# Substitutions in an antibody Fv against RecX

The target is the regulatory protein RecX from Thiocystis.

Target sequence: MARKLAARGFVEEDIHAVLDHLVAEGFVDEARLAEHYVAERMGKGFGPLRIRGELREKGLEDDLIERSLEPLRDEWPACLADTCDRRFGAEPPVDRAEYGRRARFLEQRGFPTDSIRRVLRWPD

Starting Fv, numbered sequentially along each chain: VH: QVQLQQSGPELVRPGASVKISCKASGYNFEENFMNWVKQRPGQGLEWIGWIFALFDVIKYNEKFKGKATLTVDKSSSTAFMQLSSLTSEDSAVYFCATGEENPMDYWGQGTTVTVSS VL: DIVMTQAAFSNPVTLGTSASISCRSSKSLLNRNGNTNLYWYLQRPGQSPQLLIYRASNRYSGVPDRFSGSGSGTDFALRISRVEAEDVGVYYCGQGLGIPDTFGTGTKLELK

A model of the two together, with the target as the first chain:
């Protein structure tokens, strides 16, 4: 089912809507589609905790979700650093308020707390 | 409405320790800095340190390293400050204070510690 | 440490007149983002401090417009127009730029 729609030239966001429908009806190779979903969300700067929650909301089983995240385990630190740099630039936060804002943003993006702490530089 | 409710007054002997609590409500406890401030009778304000609960990151005024220990309990949104090896110089009112965009928008009511021989 | 300097007393004031309280820092409080990390607090008798002015010149929520802050760099002032009885207390300037955070020694505002 999903392969027919992809073959008709639908864009990736249209595929997301179709994926929700097909997962609800149980017609699809969920492993392959979950793999593509994870890669797309990671490329947009979302962390593994957020993506896990999104896949659970779509009705995927926990075992499948973890299998889709596992191949990327070594890439999450680079994803976090890139997300931080794109949003805030290379300069450290100027004060406590900015440090807190950066921490909240990255936490909401779904990165683990210990990883965020290592990436955020303390202001001078 | 942001509220910081501190534990009650403490009367303690020299050499003892005391632990003061500060229970927070009405704001995001984990994602903001909790400060502690000392005020001796008839004197000004002296910053002790802060703790950022999300990461358990702590900064101390060098004067209070070894004297004060800051901790949090995230599940109860409560910050703690332990003062050790108490002397008469530690007799003061101690405030917790927090803020979102500013360092100290909201202040607790203060906890009086009296160290008596 | 950044030293914050205030006079211990203002001249006693008559209700309805103006008061001005000065604060000087030993180092510029300007961040590289253009914000000045200077804060004014009021401590009324028997109460906790409360924030009046943030980042040198911005009134905190709920603070009457008779309070205003000014200054930049190292020299700052808090002005109170039309002083009221509830304005009696000790005014502290504080900085949030460097660790340790530091406060001025406080300036007591008294009525005649």
């Amino acid at each position: 089912m999903a392969r027919k729609l992809a073959a008709r030239g639908f864009v990736e966001e249209d595929i997301h809507a179709v994926l929700d429908h097909l997962v609800a009806e149980g017609f699809v190779d969920e492993a392959r589609l979950a793999e593509h979903y994870v890669a797309e969300r990671m490329g947009k700067g979302f962390g593994p905790l957020r993506i896990r929650g999104e896949l659970r909301e779509k009705g995927l089983e926990d075992d499948l979700i973890e299998r889709s995240l596992e191949p990327l385990r070594d890439e999450w630190p680079a994803c976090l650093a890139d997300t931080c740099d794109r949003r805030f630039g290379a300069e450290p936060p100027v004060d406590r308020a900015e440090y807190g804002r950066r921490a909240r943003f990255l936490e909401q993006r779904g990165f683990p707390t210990d990883s965020i702490r290592r990436v955020l530089r303390w202001p001078d | 409405q942001v509220q910081l409710q501190q534990s009650g007054p403490e009367l303690v002997r020299p050499g003892a320790s005391v632990k003061i609590s500060c229970k927070a409500s009405g704001y995001n406890f984990e994602e903001n800095f909790m400060n502690w401030v000392k005020q001796r009778p008839g004197q000004g304000l002296e910053w002790i340190g802060w703790i950022f609960a999300l990461f358990d990151v702590i900064k101390y005024n060098e004067k209070f390293k070894g004297k004060a220990t800051l901790t949090v309990d995230k599940s109860s949104s409560t910050a703690f400050m332990q003062l050790s090896s108490l002397t008469s110089e530690d007799s003061a009112v101690y405030f917790c204070a927090t803020g979102e965009e500013n360092p100290m928008d909201y202040w607790g009511q203060g906890t009086t510690v009296t160290v008596s021989s | 440490d950044i030293v914050m300097t205030q006079a211990a007393f203002s001249n006693p004031v008559t209700l309805g007149t103006s008061a001005s309280i000065s604060c000087r820092s030993s180092k510029s409080l300007l961040n590289r983002n253009g914000n000045t990390n200077l804060y004014w607090y009021l401590q009324r008798p028997g109460q906790s401090p409360q924030l009046l002015i943030y980042r040198a010149s911005n009134r905190y929520s709920g603070v009457p417009d008779r309070f205003s802050g000014s200054g930049s760099g190292t020299d700052f002032a808090l002005r109170i127009s039309r002083v009221e009885a509830e304005d009696v207390g000790v005014y502290y300037c504080g900085q949030g730029l460097g660790i340790p955070d530091t406060f001025g020694t406080g300036t007591k505002l008294e009525l005649k």

All structures and binding effects here are computed rather than measured, so they may be mistaken.

## Trial 1: heavy-chain F52L

Heavy-chain F52L is computed to be strongly unfavorable. In the starting design, this CDR-H2 phenylalanine rests against Y99, G100 and A103 on a target helix, while the leucine variant yields no reliable pose. Glycine and alanine leave a shallow surface, which a flat ring probably covers better than a branched side chain. The starting design remains the running best.

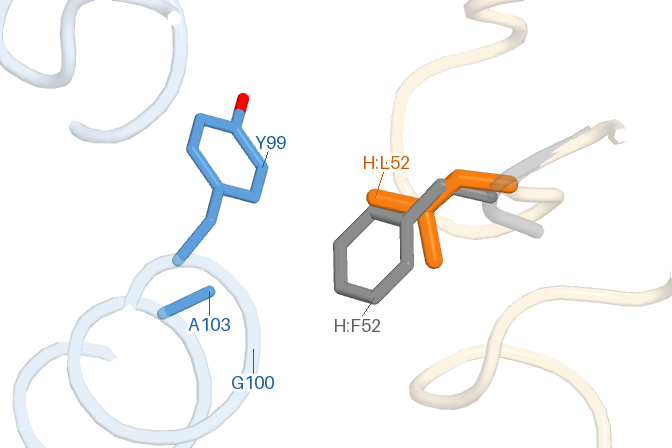
Heavy-chain F52L beside target Y99, G100 and A103, with the old side chain gray, the new one orange and target residues blue. Throughout, dashed lines are the polar contacts of just the one model drawn; a bond that most other predictions lack is treated as absent in the text.

## Trial 2: heavy-chain F33D and K59R, light-chain R32Y and N33S

Together, heavy-chain F33D and K59R with light-chain R32Y and N33S are computed to be highly unfavorable, and are dropped. Beforehand, heavy-chain F33 touches target R96, Y99 and W122, and heavy-chain K59 also meets W122. Both light-chain residues lean on target V94, and R32 hydrogen-bonds to the target's P92 backbone.

The variant cannot be placed with confidence. Trading a well-packed ring for a small charged group is a plausible cause, but that substitution is not isolated.

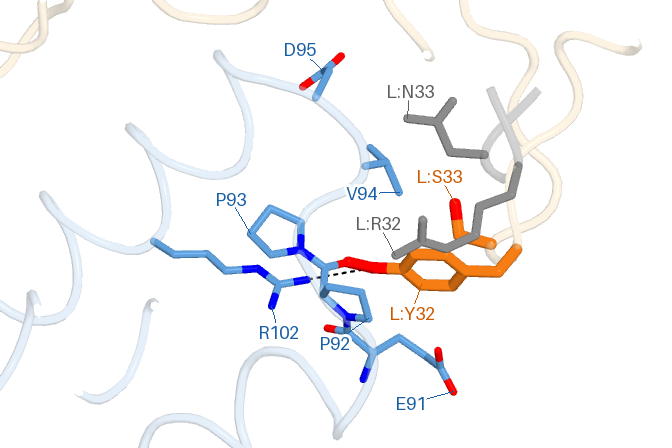
Light-chain R32Y and N33S near target E91, P92, V94 and D95.

## Trial 3: heavy-chain E101D

Heavy-chain E101D, in CDR-H3, is computed to be about neutral. Either acid forms a salt bridge with target R101, so the pairing seems to tolerate a side chain shorter by a methylene. The running best keeps glutamate.

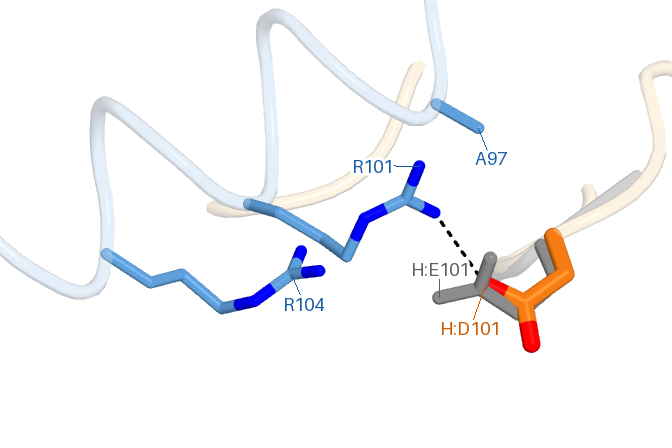
Heavy-chain E101D with target A97, R101 and R104.

## Trial 4: heavy-chain E31D, light-chain N33K

Pairing heavy-chain E31D with light-chain N33K is computed to be favorable, giving a new running best. Heavy-chain E31 lies against target R104 and makes a backbone hydrogen bond to it, but sits near the like-charged target E107. Aspartate keeps the packing, exchanges the hydrogen bond for a salt bridge and avoids E107, although heavy-chain E30 now approaches that acid.

Light-chain K33 retains the contact with target V94, and light-chain R32 gains a salt bridge to target E91, while light-chain N31 loses its hydrogen bond to target D95. Better charge pairing may explain the gain, but neither substitution can claim it alone.

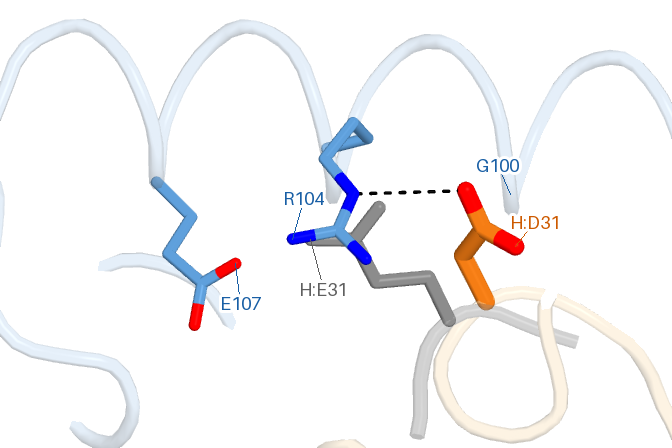
Heavy-chain E31D with target G100, R104 and E107.

## Trial 5: heavy-chain F55G, light-chain D101Y

The combination of heavy-chain F55G and light-chain D101Y is computed to be very unfavorable and is discarded. Heavy-chain F55 spans target Y99, A103, T113, I116, R117 and L120, while light-chain D101 forms a salt bridge with target R96. No dependable pose emerges afterward. Glycine offers no side chain to that largely nonpolar patch and tyrosine offers no charge to the arginine, so either loss could matter.

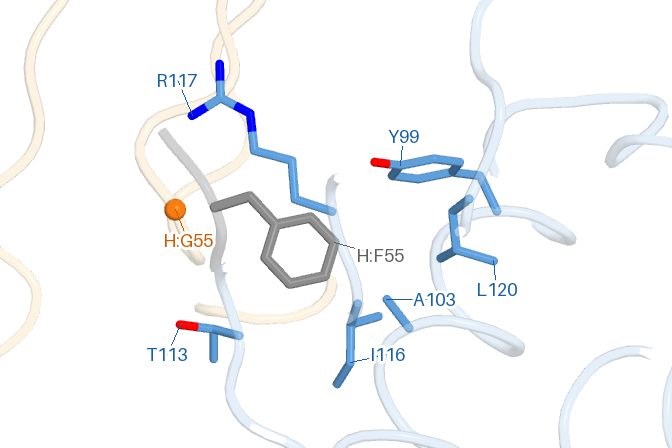
Heavy-chain F55G laid onto the earlier pose, among target Y99, A103, T113, I116, R117 and L120.

## Trial 6: heavy-chain F52L

Made on the current running best, heavy-chain F52L is again computed to be strongly unfavorable. The ring still covers target Y99, G100 and A103, and leucine again leaves the placement uncertain. The same result in two backgrounds suggests that hydrophobicity alone is insufficient here, and phenylalanine stays.

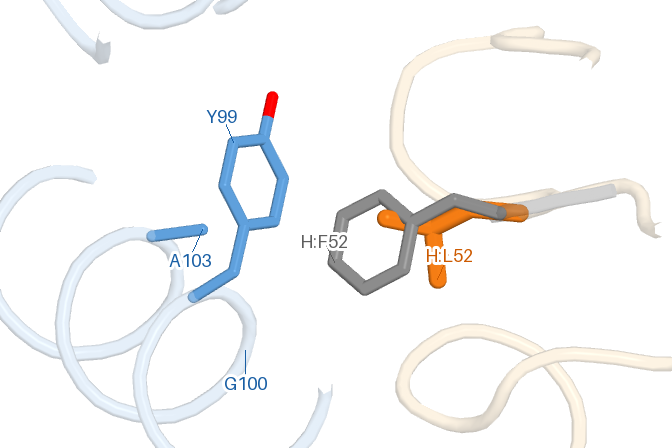
Heavy-chain F52L against target Y99, G100 and A103.

## Trial 7: heavy-chain D56G and P103E, light-chain N31T and R32H

Heavy-chain D56G and P103E plus light-chain N31T and R32H are computed to be unfavorable by a wide margin, and none is kept. Heavy-chain position 56 has no lasting target contact either way. Heavy-chain E103 turns a glancing contact with target R96 into a salt bridge, and light-chain T31 settles more closely onto target V94.

However, light-chain H32 lacks arginine's salt bridge to target E91, and heavy-chain F52, L54 and F55 all lose contact with target A103. These losses may outweigh the gains: a new salt bridge does not guarantee a better design.

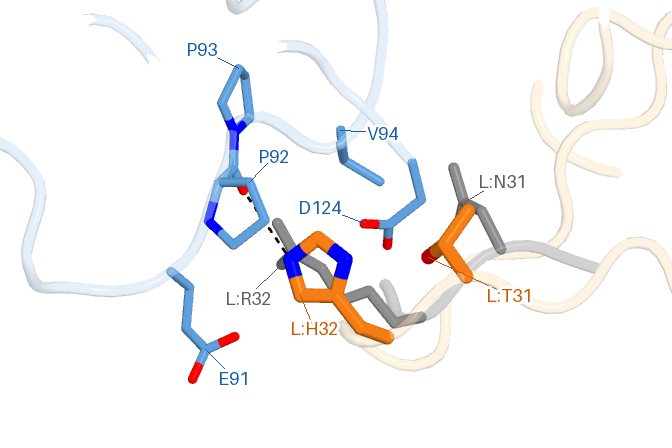
Light-chain R32H and N31T near target E91, P92, P93 and V94.

## Trial 8: heavy-chain W50R, F52G and D56Y, light-chain N31S

With heavy-chain W50R, F52G and D56Y and light-chain N31S, the result is computed to be severely unfavorable, leaving the running best unchanged. Heavy-chain D56 and light-chain N31 have little or no target contact to lose. Heavy-chain W50, though, lies against target R96 and W122, and heavy-chain F52 covers the helix around target G100.

There is no trustworthy new pose to inspect. Removing both rings is probably costly, and the incoming arginine might repel target R96.

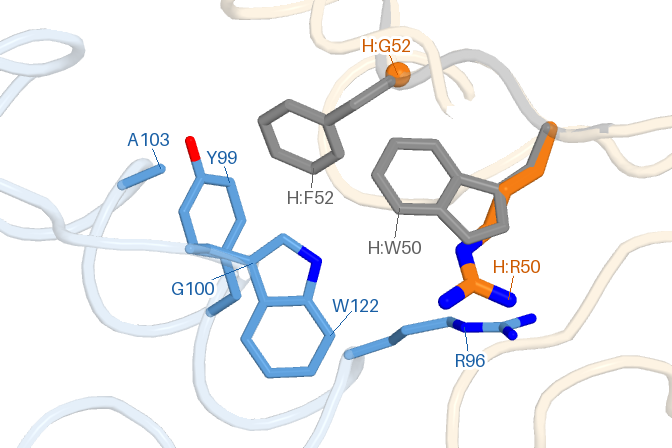
Heavy-chain F52G and W50R laid onto the earlier pose, with target R96, Y99, G100, A103 and W122.

## Trial 9: heavy-chain F33Y

Adding a hydroxyl through heavy-chain F33Y is computed to be unfavorable, so phenylalanine is retained. Tyrosine still touches target R96 and hydrogen-bonds to the backbone of R96 and G100, but no longer packs against target Y99. Heavy-chain D31 also loses its salt bridge to target R104. Accommodating the hydroxyl may cost more than its hydrogen bonds return.

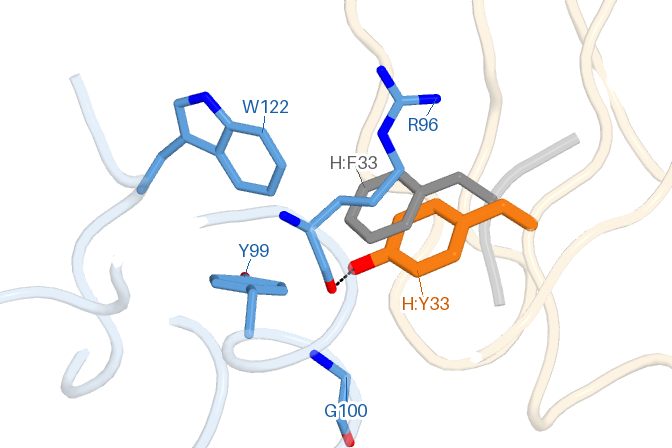
Heavy-chain F33Y with target R96, Y99, G100 and W122.

## Trial 10: heavy-chain D31E and D56E

Heavy-chain D31E and D56E are computed to be roughly neutral together, and the running best stands. E31 preserves the packing and salt bridge with target R104 while approaching target E107, and position 56 still makes no stable contact. Acid length seems to matter little here. That hints at a role for light-chain N33K in trial 4, though D56E clouds the comparison.

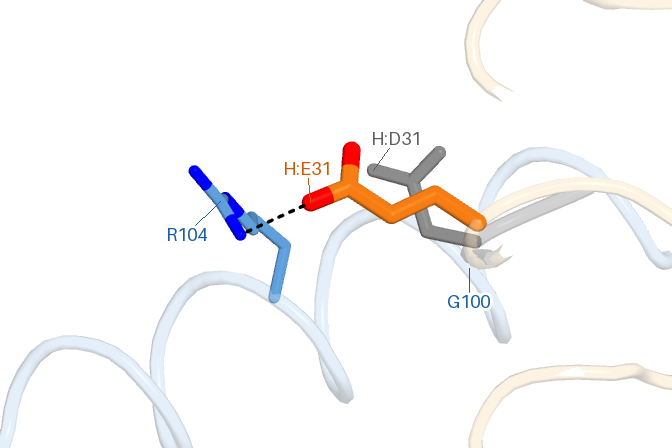
Heavy-chain D31E beside target G100 and R104.

## Trial 11: heavy-chain F55L

On its own, heavy-chain F55L is computed to be strongly favorable, and it joins the running best. Leucine keeps the contacts with target Y99, A103, T113 and I116, gives up L120, and engages R117 through a backbone hydrogen bond. Nearby, heavy-chain L54 reaches target R104 and heavy-chain K59 meets target W122.

The smaller side chain may let CDR-H2 seat more comfortably. The same exchange has the opposite effect at heavy-chain position 52, so local shape appears decisive.

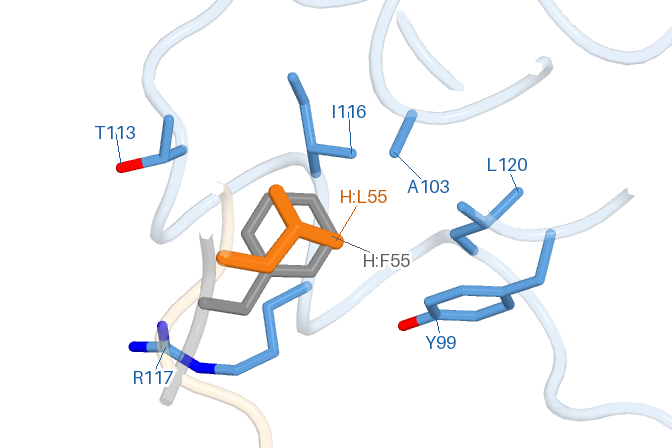
Heavy-chain F55L among target Y99, A103, T113, I116, R117 and L120.

## Trial 12: heavy-chain D31L, F52Y and L54G, light-chain K33T

Heavy-chain D31L, F52Y and L54G with light-chain K33T are computed to be highly unfavorable and are not carried forward. The Fv shifts, and heavy-chain position 31 leaves target R104 for A103, T113, I116 and R117. Heavy-chain Y52 hydrogen-bonds to target Y99 but no longer covers G100 or A103. Heavy-chain G54 only grazes target R117, whereas leucine contacts A103, R104 and E107.

Light-chain T33 stays on target V94 but lacks lysine's salt bridge to target E98. The penalty probably reflects this broad rearrangement, with no single cause identifiable.

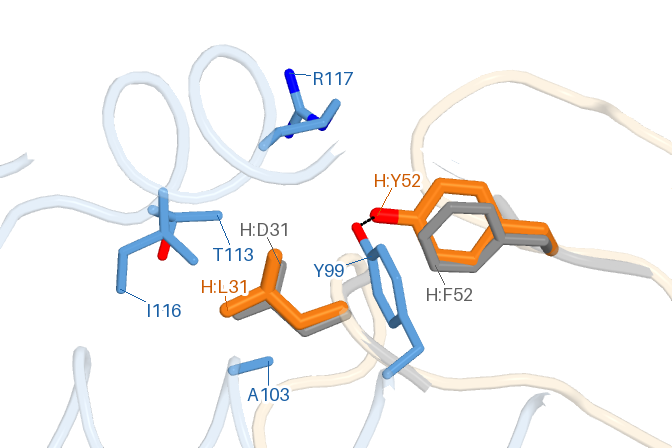
Heavy-chain F52Y and D31L, with the old binder laid onto the new pose, near target Y99, A103, T113, I116 and R117.

## Trial 13: heavy-chain D31Y, G99D and N102G, light-chain I99F

As a set, heavy-chain D31Y, G99D and N102G and light-chain I99F are computed to be favorable, and all enter the running best. Heavy-chain Y31 replaces the salt bridge to target R104 with a backbone hydrogen bond, lies along R104, E107 and Q108, and hydrogen-bonds to E107. Heavy-chain D99 adds a salt bridge to target R96 where glycine has no lasting contact.

Heavy-chain position 102 and light-chain position 99 make no persistent target contact before or after, and heavy-chain E101 loses its bridge to target R101. The new tyrosine and aspartate are the likeliest contributors, but neither is tested alone.

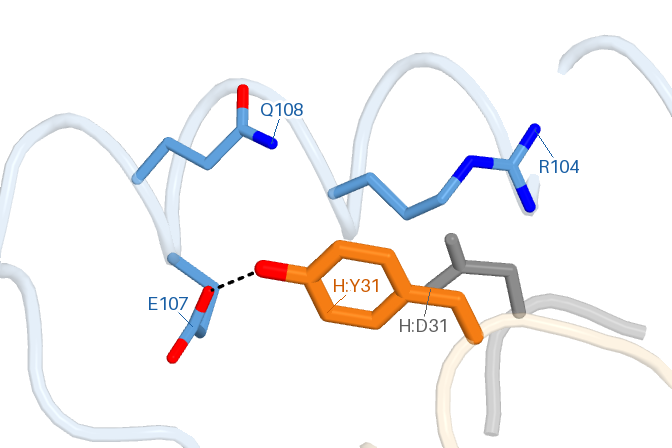
Heavy-chain D31Y with target R104, E107 and Q108.

## Trial 14: heavy-chain F52P and L55F, light-chain R32Y and K33R

Combining heavy-chain F52P and L55F with light-chain R32Y and K33R is computed to be very unfavorable, and the running best is retained. The pose moves: heavy-chain P52 comes off the target, heavy-chain F55 trades target A103, T113 and I116 for W122, and heavy-chain Y31 leaves target R104. Light-chain Y32 loses the salt bridge to target E91, while light-chain R33 reproduces lysine's contacts. The earlier single substitutions make the heavy-chain pair the main suspects.

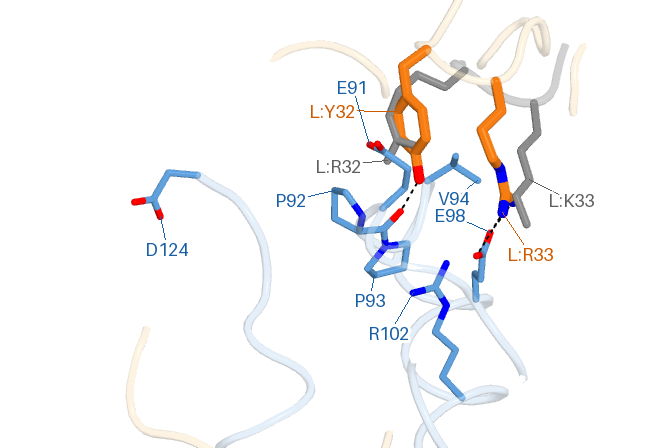
Light-chain R32Y and K33R near target E91, P92, V94, E98 and R102.

## The final design and what the predictions favor

The overall best comes from trial 13 and is computed to be far more favorable than the start. It carries heavy-chain E31Y, F55L, G99D and N102G, and light-chain N33K and I99F.

Final Fv: VH: QVQLQQSGPELVRPGASVKISCKASGYNFEYNFMNWVKQRPGQGLEWIGWIFALLDVIKYNEKFKGKATLTVDKSSSTAFMQLSSLTSEDSAVYFCATDEEGPMDYWGQGTTVTVSS VL: DIVMTQAAFSNPVTLGTSASISCRSSKSLLNRKGNTNLYWYLQRPGQSPQLLIYRASNRYSGVPDRFSGSGSGTDFALRISRVEAEDVGVYYCGQGLGFPDTFGTGTKLELK

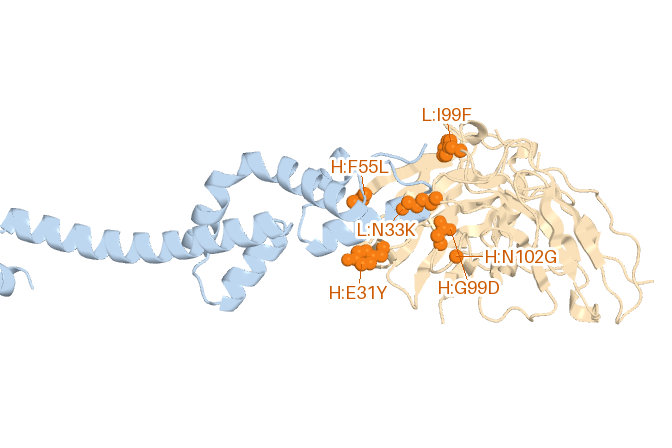
The final complex, with the target pale blue, the binder pale orange and side chains that differ from the start as orange spheres.

The predictions favor a carefully shaped hydrophobic center. The clearest evidence is in the heavy chain: phenylalanine at 52 over target Y99, G100 and A103, leucine at 55 toward target T113 and I116, and phenylalanine rather than tyrosine at 33.

Preferences around that center rest on grouped substitutions and are less certain. Target R96 is met by heavy-chain W50 and N35 and by acids at heavy-chain 99 and light-chain 101. Heavy-chain 31 accepts an acid or tyrosine beside target R104. Basic residues at light-chain 32 and 33 complement target E91 and E98 while covering V94.

The predictions argue against replacing the central rings, cutting heavy-chain 54 or 55 down to glycine, or adding polar contacts at the expense of packing around target Y99 and A103.